Fitting a nanobody to a KTSC domain

A phenylalanine on one helix of a KTSC domain-containing protein from Gracilibacillus offers a flat, oily landmark for a binder. Here a nanobody (VHH) covers that site and is altered one replacement at a time. All structures and binding outcomes are predictions, with no experiment behind them.

The target sequence is MMKTTTFNRQLWELNSFDSISYDKEKKLLCIYFFNGITLEFHSISEEIIFQFILETNKEGFIEERLKTTFPFHEVTCPSSVHLNM

The starting nanobody is EVQLVESGGGTVQPGGSLRLSCEVSGTITDEDLLGWDRQAPGKQRELVATIANFGFTFYADSVKGRFAISRDKDKNTVYLEMNNLKPEDTAVYYCDVIRFSRRRKRFETSWGQGTQVTVSS

Folding the sequences together gives this model.
């Protein structure tokens, strides 16, 4: 089951995102950027999520650890608006 | 500001079970991590289990499948169910709260007084 959380923007000094979703069974991490892009990372273990939660530079972790180590897809997210047509 | 009171420690035989409880007082936010550390004599304190926002749980490899962490938000209490205990689980167990300090730009941990768990034949 996909579970979603929002980080405190001011606490973590976030400029590009504040929300993520994680599905433990699918090992799927989604990161929802303010510009409308979603990155979907695959093969994300619970250990990696724990490291991300504790990371003080979360945007750096995305760029330097997640994008370099795990397969991911870029998705543009107007689809919920799309479905209400 | 946060106070932690552990209970439930004791002595058991190998293969036995214990349930630790930690009553948390004070303000806890969704950004705080709650968990359990342990320290055996002559060893460094090590993380045992953590429960975070959105219900995420993490366990040290040495306890996976044997220990279970849970939280009762209504009672503001954190539990550690310990099953199939082994002599190497002998340690003082500490409840902890891990909180990010914006001013110091680092995580800071608050611990309780600890409760002794002894696994011996």
């Amino acid at each position: 089951m996909m579970k979603t959380t929002t980080f405190n923007r001011q606490l973590w000094e976030l400029n590009s995102f504040d929300s993520i979703s994680y599905d433990k069974e699918k090992k799927l991490l989604c990161i929802y950027f303010f510009n409308g892009i979603t990155l979907e990372f695959h093969s994300i273990s619970e250990e990696i999520i724990f490291q991300f939660i504790l990371e003080t530079n979360k945007e750096g972790f995305i760029e330097e650890r997640l994008k370099t180590t795990f397969p991911f897809h870029e998705v543009t997210c107007p689809s919920s608006v799309h479905l209400n047509m | 500001e946060v106070q932690l009171v552990e209970s439930g420690g004791g002595t058991v035989q190998p293969g036995g079970s214990l349930r630790l409880s930690c009553e948390v007082s004070g303000t806890i936010t969704d950004e705080d991590l709650l968990g359990w550390d342990r320290q055996a004599p002559g060893k460094q304190r090590e993380l045992v289990a953590t429960i975070a926002n959105f219900g995420f749980t993490f366990y040290a490899d040495s306890v996976k499948g044997r220990f279970a962490i849970s939280r009762d938000k209504d009672k503001n209490t954190v539990y550690l169910e310990m099953n199939n205990l082994k002599p190497e689980d002998t340690a003082v167990y500490y409840c902890d709260v891990i909180r990010f300090s914006r001013r110091r730009k680092r995580f800071e941990t608050s611990w309780g007084q600890g409760t002794q768990v002894t696994v011996s034949s």

Residues are numbered sequentially along each chain, without an antibody numbering scheme. At the start, the binder's Leu33, Leu47, Thr50, Phe56 and Phe58 surround that landmark, target Phe50, while CDR1 and CDR3 reach target Leu11 and Trp12 on another helix. Each trial modifies the best design so far and is judged against it.

The first trial is p.Arg102Pro in CDR3, and the predicted verdict is neutral for binding. The arginine lies against target Gln10 and Leu11, whereas proline touches only Leu11. Neither the charge nor the longer reach seems essential here, and arginine stays.

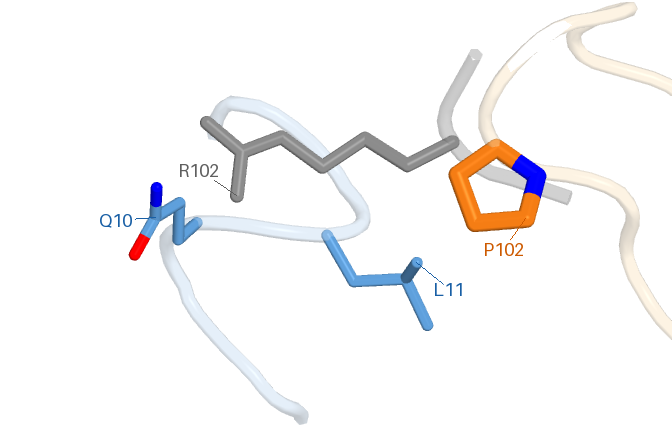
The p.Arg102Pro replacement beside target Gln10 and Leu11, with the old side chain gray, the new one orange and target residues blue. Dashes in these pictures mark polar contacts in a single prediction; the text follows the consensus of the predictions, so the two can differ.

For p.Phe100Met, also in CDR3, the model gives essentially unaltered binding. Both side chains rest on target Leu11, Trp12 and Thr56, suggesting that a flexible hydrophobic chain can stand in for the ring. Phenylalanine is kept.

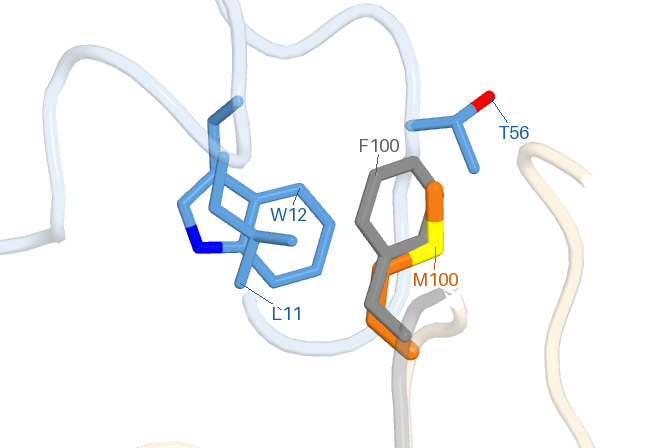
The p.Phe100Met replacement with target Leu11, Trp12 and Thr56.

Were the binder to take on p.Phe56His in CDR2, the expected result would be a loss of binding. The phenylalanine sits against target Glu46, Ile49, Phe50 and Ile53, while the histidine variant cannot be placed reliably. A smaller, polar ring probably suits this greasy helix face poorly.

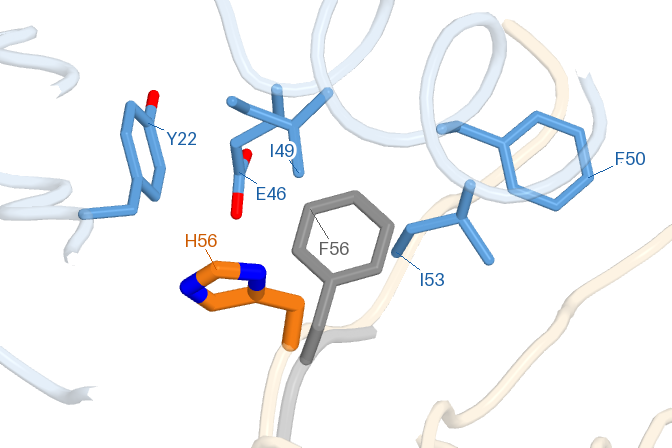
The p.Phe56His variant laid onto the earlier design's pose, with target Tyr22, Glu46, Ile49, Phe50 and Ile53.

The next change, p.Asn53Ile in CDR2, is predicted to destabilize binding. The asparagine has no consistent contact with the target, yet the isoleucine variant has no trustworthy pose. The contacts do not explain this, and asparagine remains.

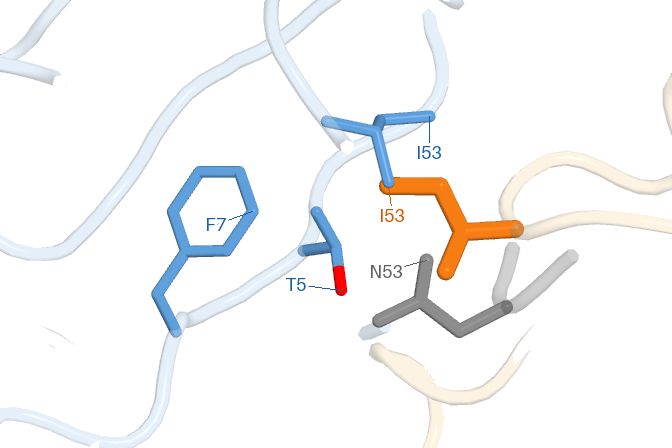
The p.Asn53Ile replacement near target Thr5, Phe7 and Ile53.

The model's answer for p.Glu31Asp in CDR1 is improved binding. Glutamate touches target Asn8 and Leu11 and hydrogen bonds to Trp12 and the Asn8 backbone. The shorter aspartate keeps only Leu11, while binder Phe54 picks up target Thr4. These contacts offer no clear reason for the gain, but Asp31 is carried forward.

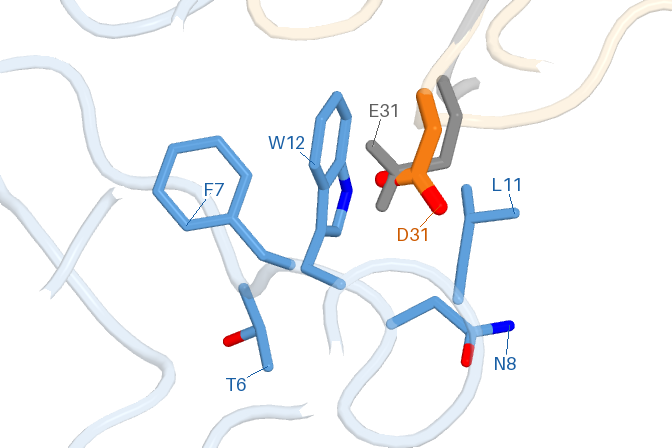
The p.Glu31Asp replacement with target Thr6, Phe7, Asn8, Leu11 and Trp12.

With p.Ile98Val in CDR3, predicted binding would hardly change. Either side chain only grazes target Leu54, so losing a methyl group probably matters little. Isoleucine stays.

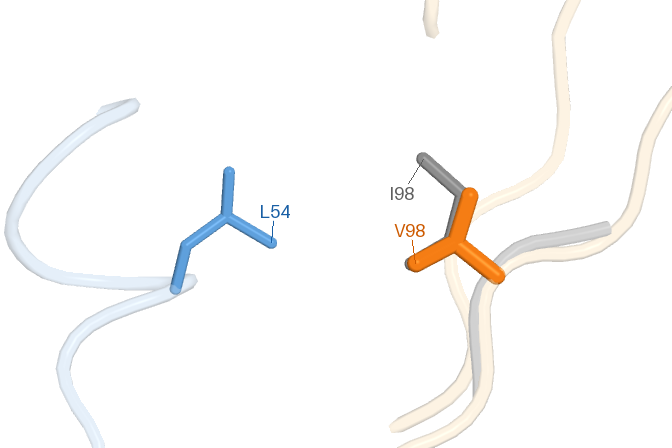
The p.Ile98Val replacement beside target Leu54.

The verdict on p.Phe58Leu in CDR2 is a large predicted destabilization of binding. The ring covers target Glu46, Glu47 and Phe50, and with leucine the model finds no dependable arrangement. Leucine is hydrophobic too, so the ring's breadth and flatness may be what counts.

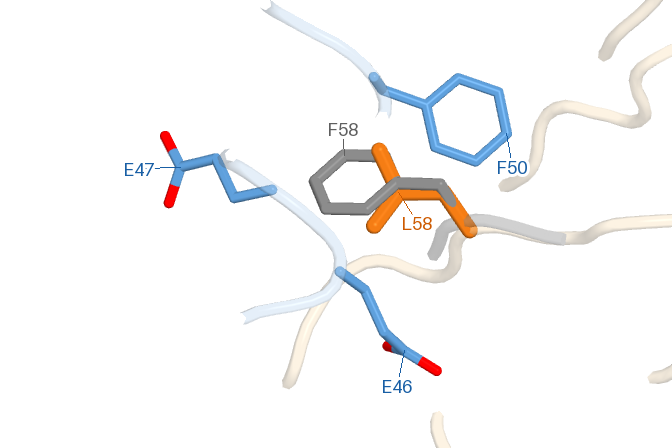
The p.Phe58Leu replacement with target Glu46, Glu47 and Phe50.

For p.Phe107Leu in CDR3, modelled binding improves. Phenylalanine touches target Trp12 and Leu54, and leucine retains just Leu54. A smaller hydrophobic group may settle more comfortably here, though the contacts alone do not show why. Leu107 joins Asp31 in the best design so far.

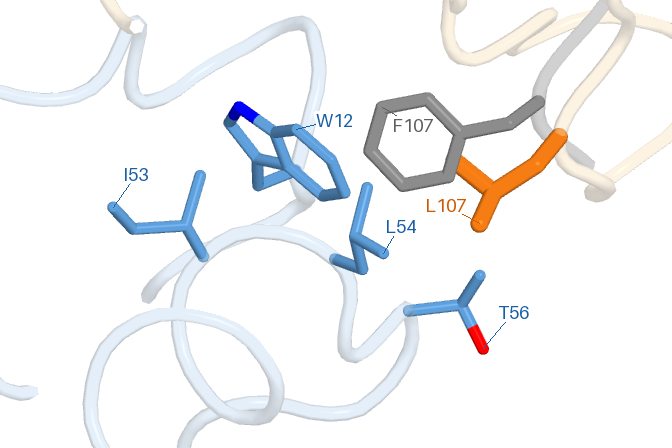
The p.Phe107Leu replacement with target Trp12, Ile53, Leu54 and Thr56.

Were the binder to adopt p.Phe54Glu in CDR2, it would be expected to bind less well. The ring bridges target Lys3 and Thr5, on a strand, and Ile53, on the helix. Glutamate merely brushes Thr4 and Thr5. Binder Asp31 gains target Asn8, but binder Phe56 trades target Glu46 and Phe50 for Thr5, suggesting that the disturbance spreads along the loop. Phe54 is retained.

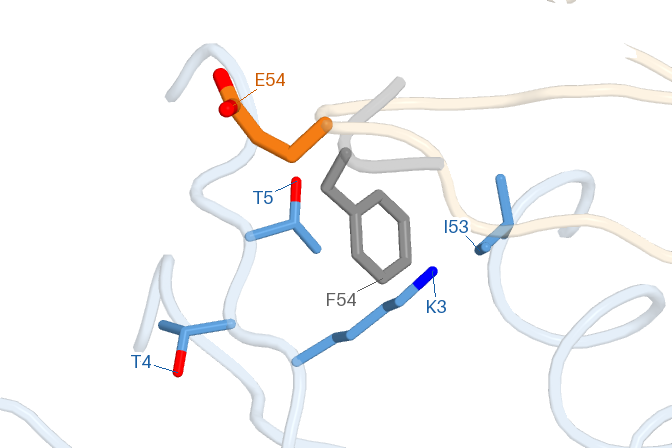
The p.Phe54Glu replacement with target Lys3, Thr4, Thr5 and Ile53.

Next comes p.Phe56Tyr, computed to be destabilizing for binding. In the best design so far, binder Phe56 reaches target Tyr22 as well as Glu46, Ile49, Phe50 and Ile53. Tyrosine loses Glu46 and Phe50, although binder Leu107 gains target Thr56. As with histidine, a more polar ring seems a poor fit, and it is dropped.

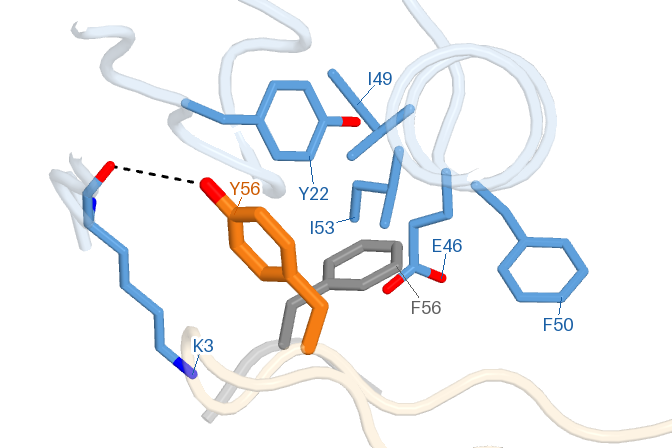
The p.Phe56Tyr replacement with target Lys3, Tyr22, Glu46, Ile49, Phe50 and Ile53.

The model reports impaired binding for p.Phe54Val. Valine holds target Thr5 but gives up Lys3 and Ile53, and binder Phe56 again leaves target Glu46 and Phe50. New contacts from binder Asp31, Ala52 and Asn53 apparently cannot compensate. Since valine is uncharged, glutamate's charge is unlikely to be the whole problem at this position.

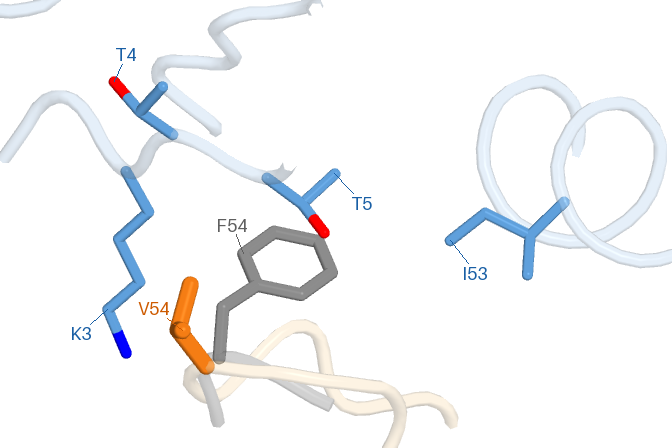
The p.Phe54Val replacement with target Lys3, Thr4, Thr5 and Ile53.

If the binder took on p.Phe54Met, the predicted result would be weaker binding. Methionine lies on target Thr4 and Thr5, missing Lys3 and Ile53. Binder Ala52 meets target Ile53, while binder Phe56 shifts from target Glu46 and Phe50 to Lys3 and Thr5. Glutamate, valine and methionine all displace this neighbor, so the Phe54 ring probably helps hold it on the helix, and it stays.

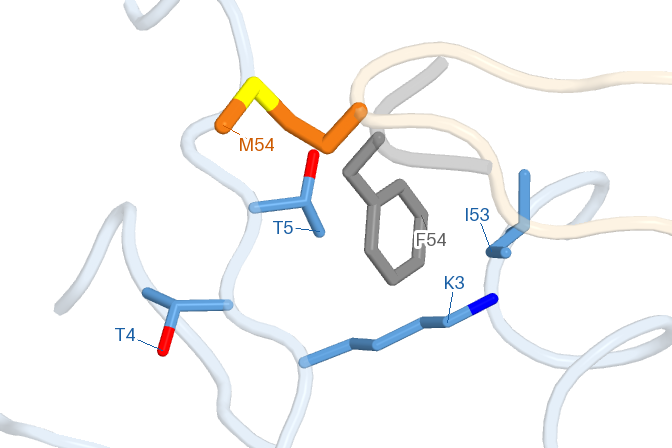
The p.Phe54Met replacement with target Lys3, Thr4, Thr5 and Ile53.

The change p.Phe56Met is predicted to destabilize binding. Methionine keeps target Tyr22, Glu46 and Ile49 but releases Phe50 and Ile53, while binder Asp31 gains target Asn8. Together with histidine and tyrosine, this suggests the spot needs a side chain that is both aromatic and nonpolar, so phenylalanine remains.

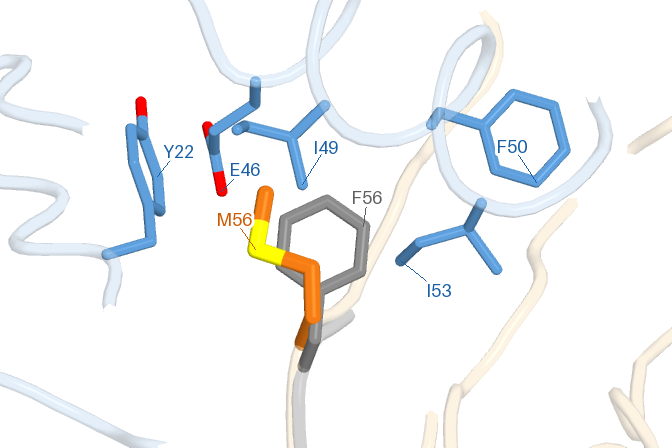
The p.Phe56Met replacement with target Tyr22, Glu46, Ile49, Phe50 and Ile53.

Modelling p.Leu33Lys in CDR1 gives severely impaired binding. Leucine nestles against target Ile53 and Leu54, whereas the lysine variant has no convincing placement. Burying a charge against these hydrocarbon side chains is the likely cost, and leucine is kept.

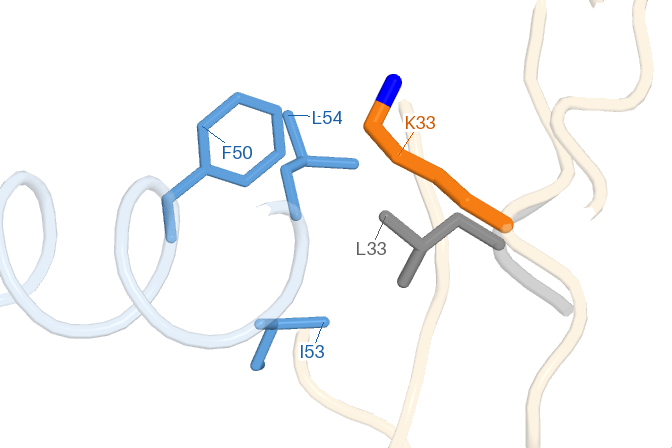
The p.Leu33Lys replacement with target Phe50, Ile53 and Leu54.

Were the binder to carry p.Phe58Val, a large loss of binding would be expected. Valine still touches target Phe50 but no longer Glu46 or Glu47. Binder Asp31 gains target Asn8 and binder Arg102 forms a salt bridge with target Glu13, yet these seem poor compensation. Like leucine, valine probably lacks the ring's broad surface, so Phe58 stays.

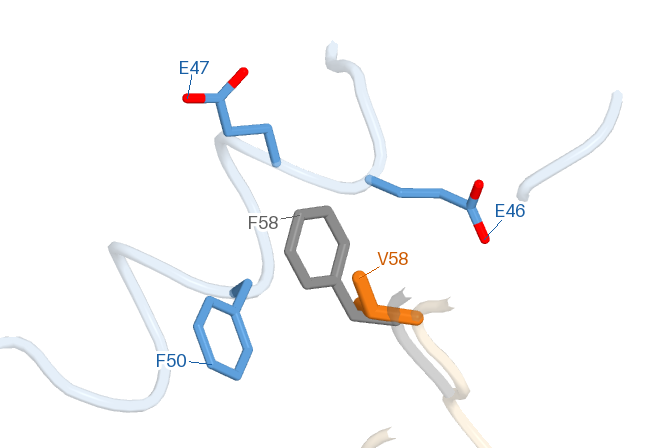
The p.Phe58Val replacement with target Glu46, Glu47 and Phe50.

The verdict on p.Ala52Phe in CDR2 is a large predicted stabilization of binding. Alanine scarcely reaches target Ile53, while phenylalanine presses against both Ile53 and Phe7. Binder Phe54 gives up target Ile53, and binder Asp31 gains target Asn8. The new ring plausibly fills a hydrophobic space that alanine leaves open, and it is adopted.

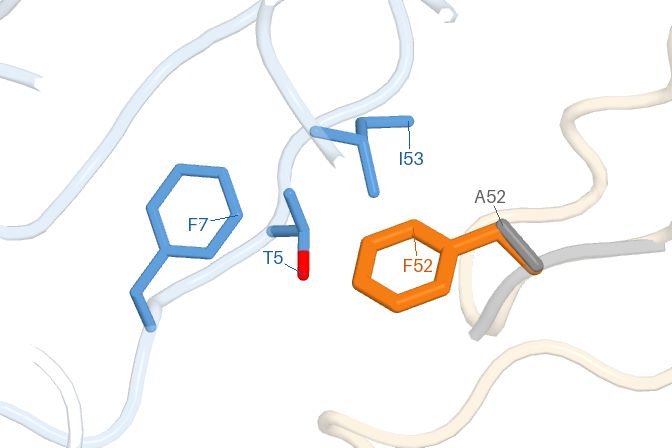
The p.Ala52Phe replacement with target Thr5, Phe7 and Ile53.

The best design overall combines p.Glu31Asp, p.Phe107Leu and p.Ala52Phe. It has a confidently modelled interface and is predicted to bind far better than the starting nanobody.

Its sequence is EVQLVESGGGTVQPGGSLRLSCEVSGTITDDDLLGWDRQAPGKQRELVATIFNFGFTFYADSVKGRFAISRDKDKNTVYLEMNNLKPEDTAVYYCDVIRFSRRRKRLETSWGQGTQVTVSS

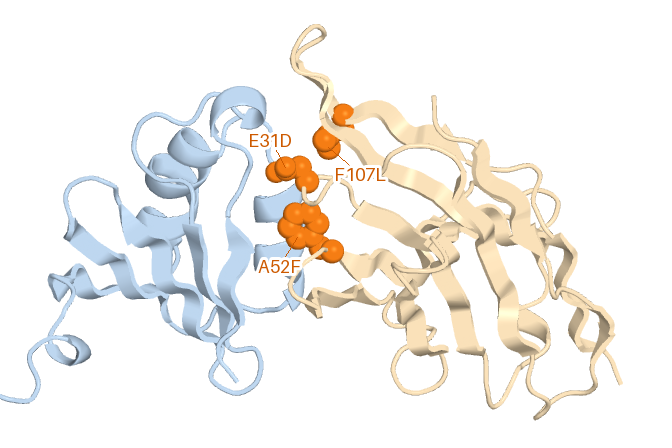
The final complex, with the target pale blue, the binder pale orange and side chains that differ from the start as orange spheres.

For this target, the predictions favor broad nonpolar coverage of the helix bearing Phe50, Ile53 and Leu54. The binder's CDR2 supplies much of it through phenylalanines: Phe56 and Phe58 on that helix, Phe52 between target Phe7 and Ile53, and Phe54 along the target strand from Lys3 to Thr5. Binder Leu33 adds a hydrophobic contact with the same helix. CDR3 looks more forgiving, accepting methionine at 100, valine at 98 or proline at 102, and preferring leucine to phenylalanine at 107.

Polar contacts complete the final model. Binder Asp31, favored over the longer glutamate, now hydrogen bonds to target Trp12 and the Asn8 backbone, and binder Asn53 to target Thr5. Binder Arg102 and Lys105 form salt bridges with target Glu13, though no trial shows these to be necessary. On the binder, the predictions argue against lysine at 33, isoleucine at 53, polar rings at 56, and giving up the aromatic ring at 54, 56 or 58.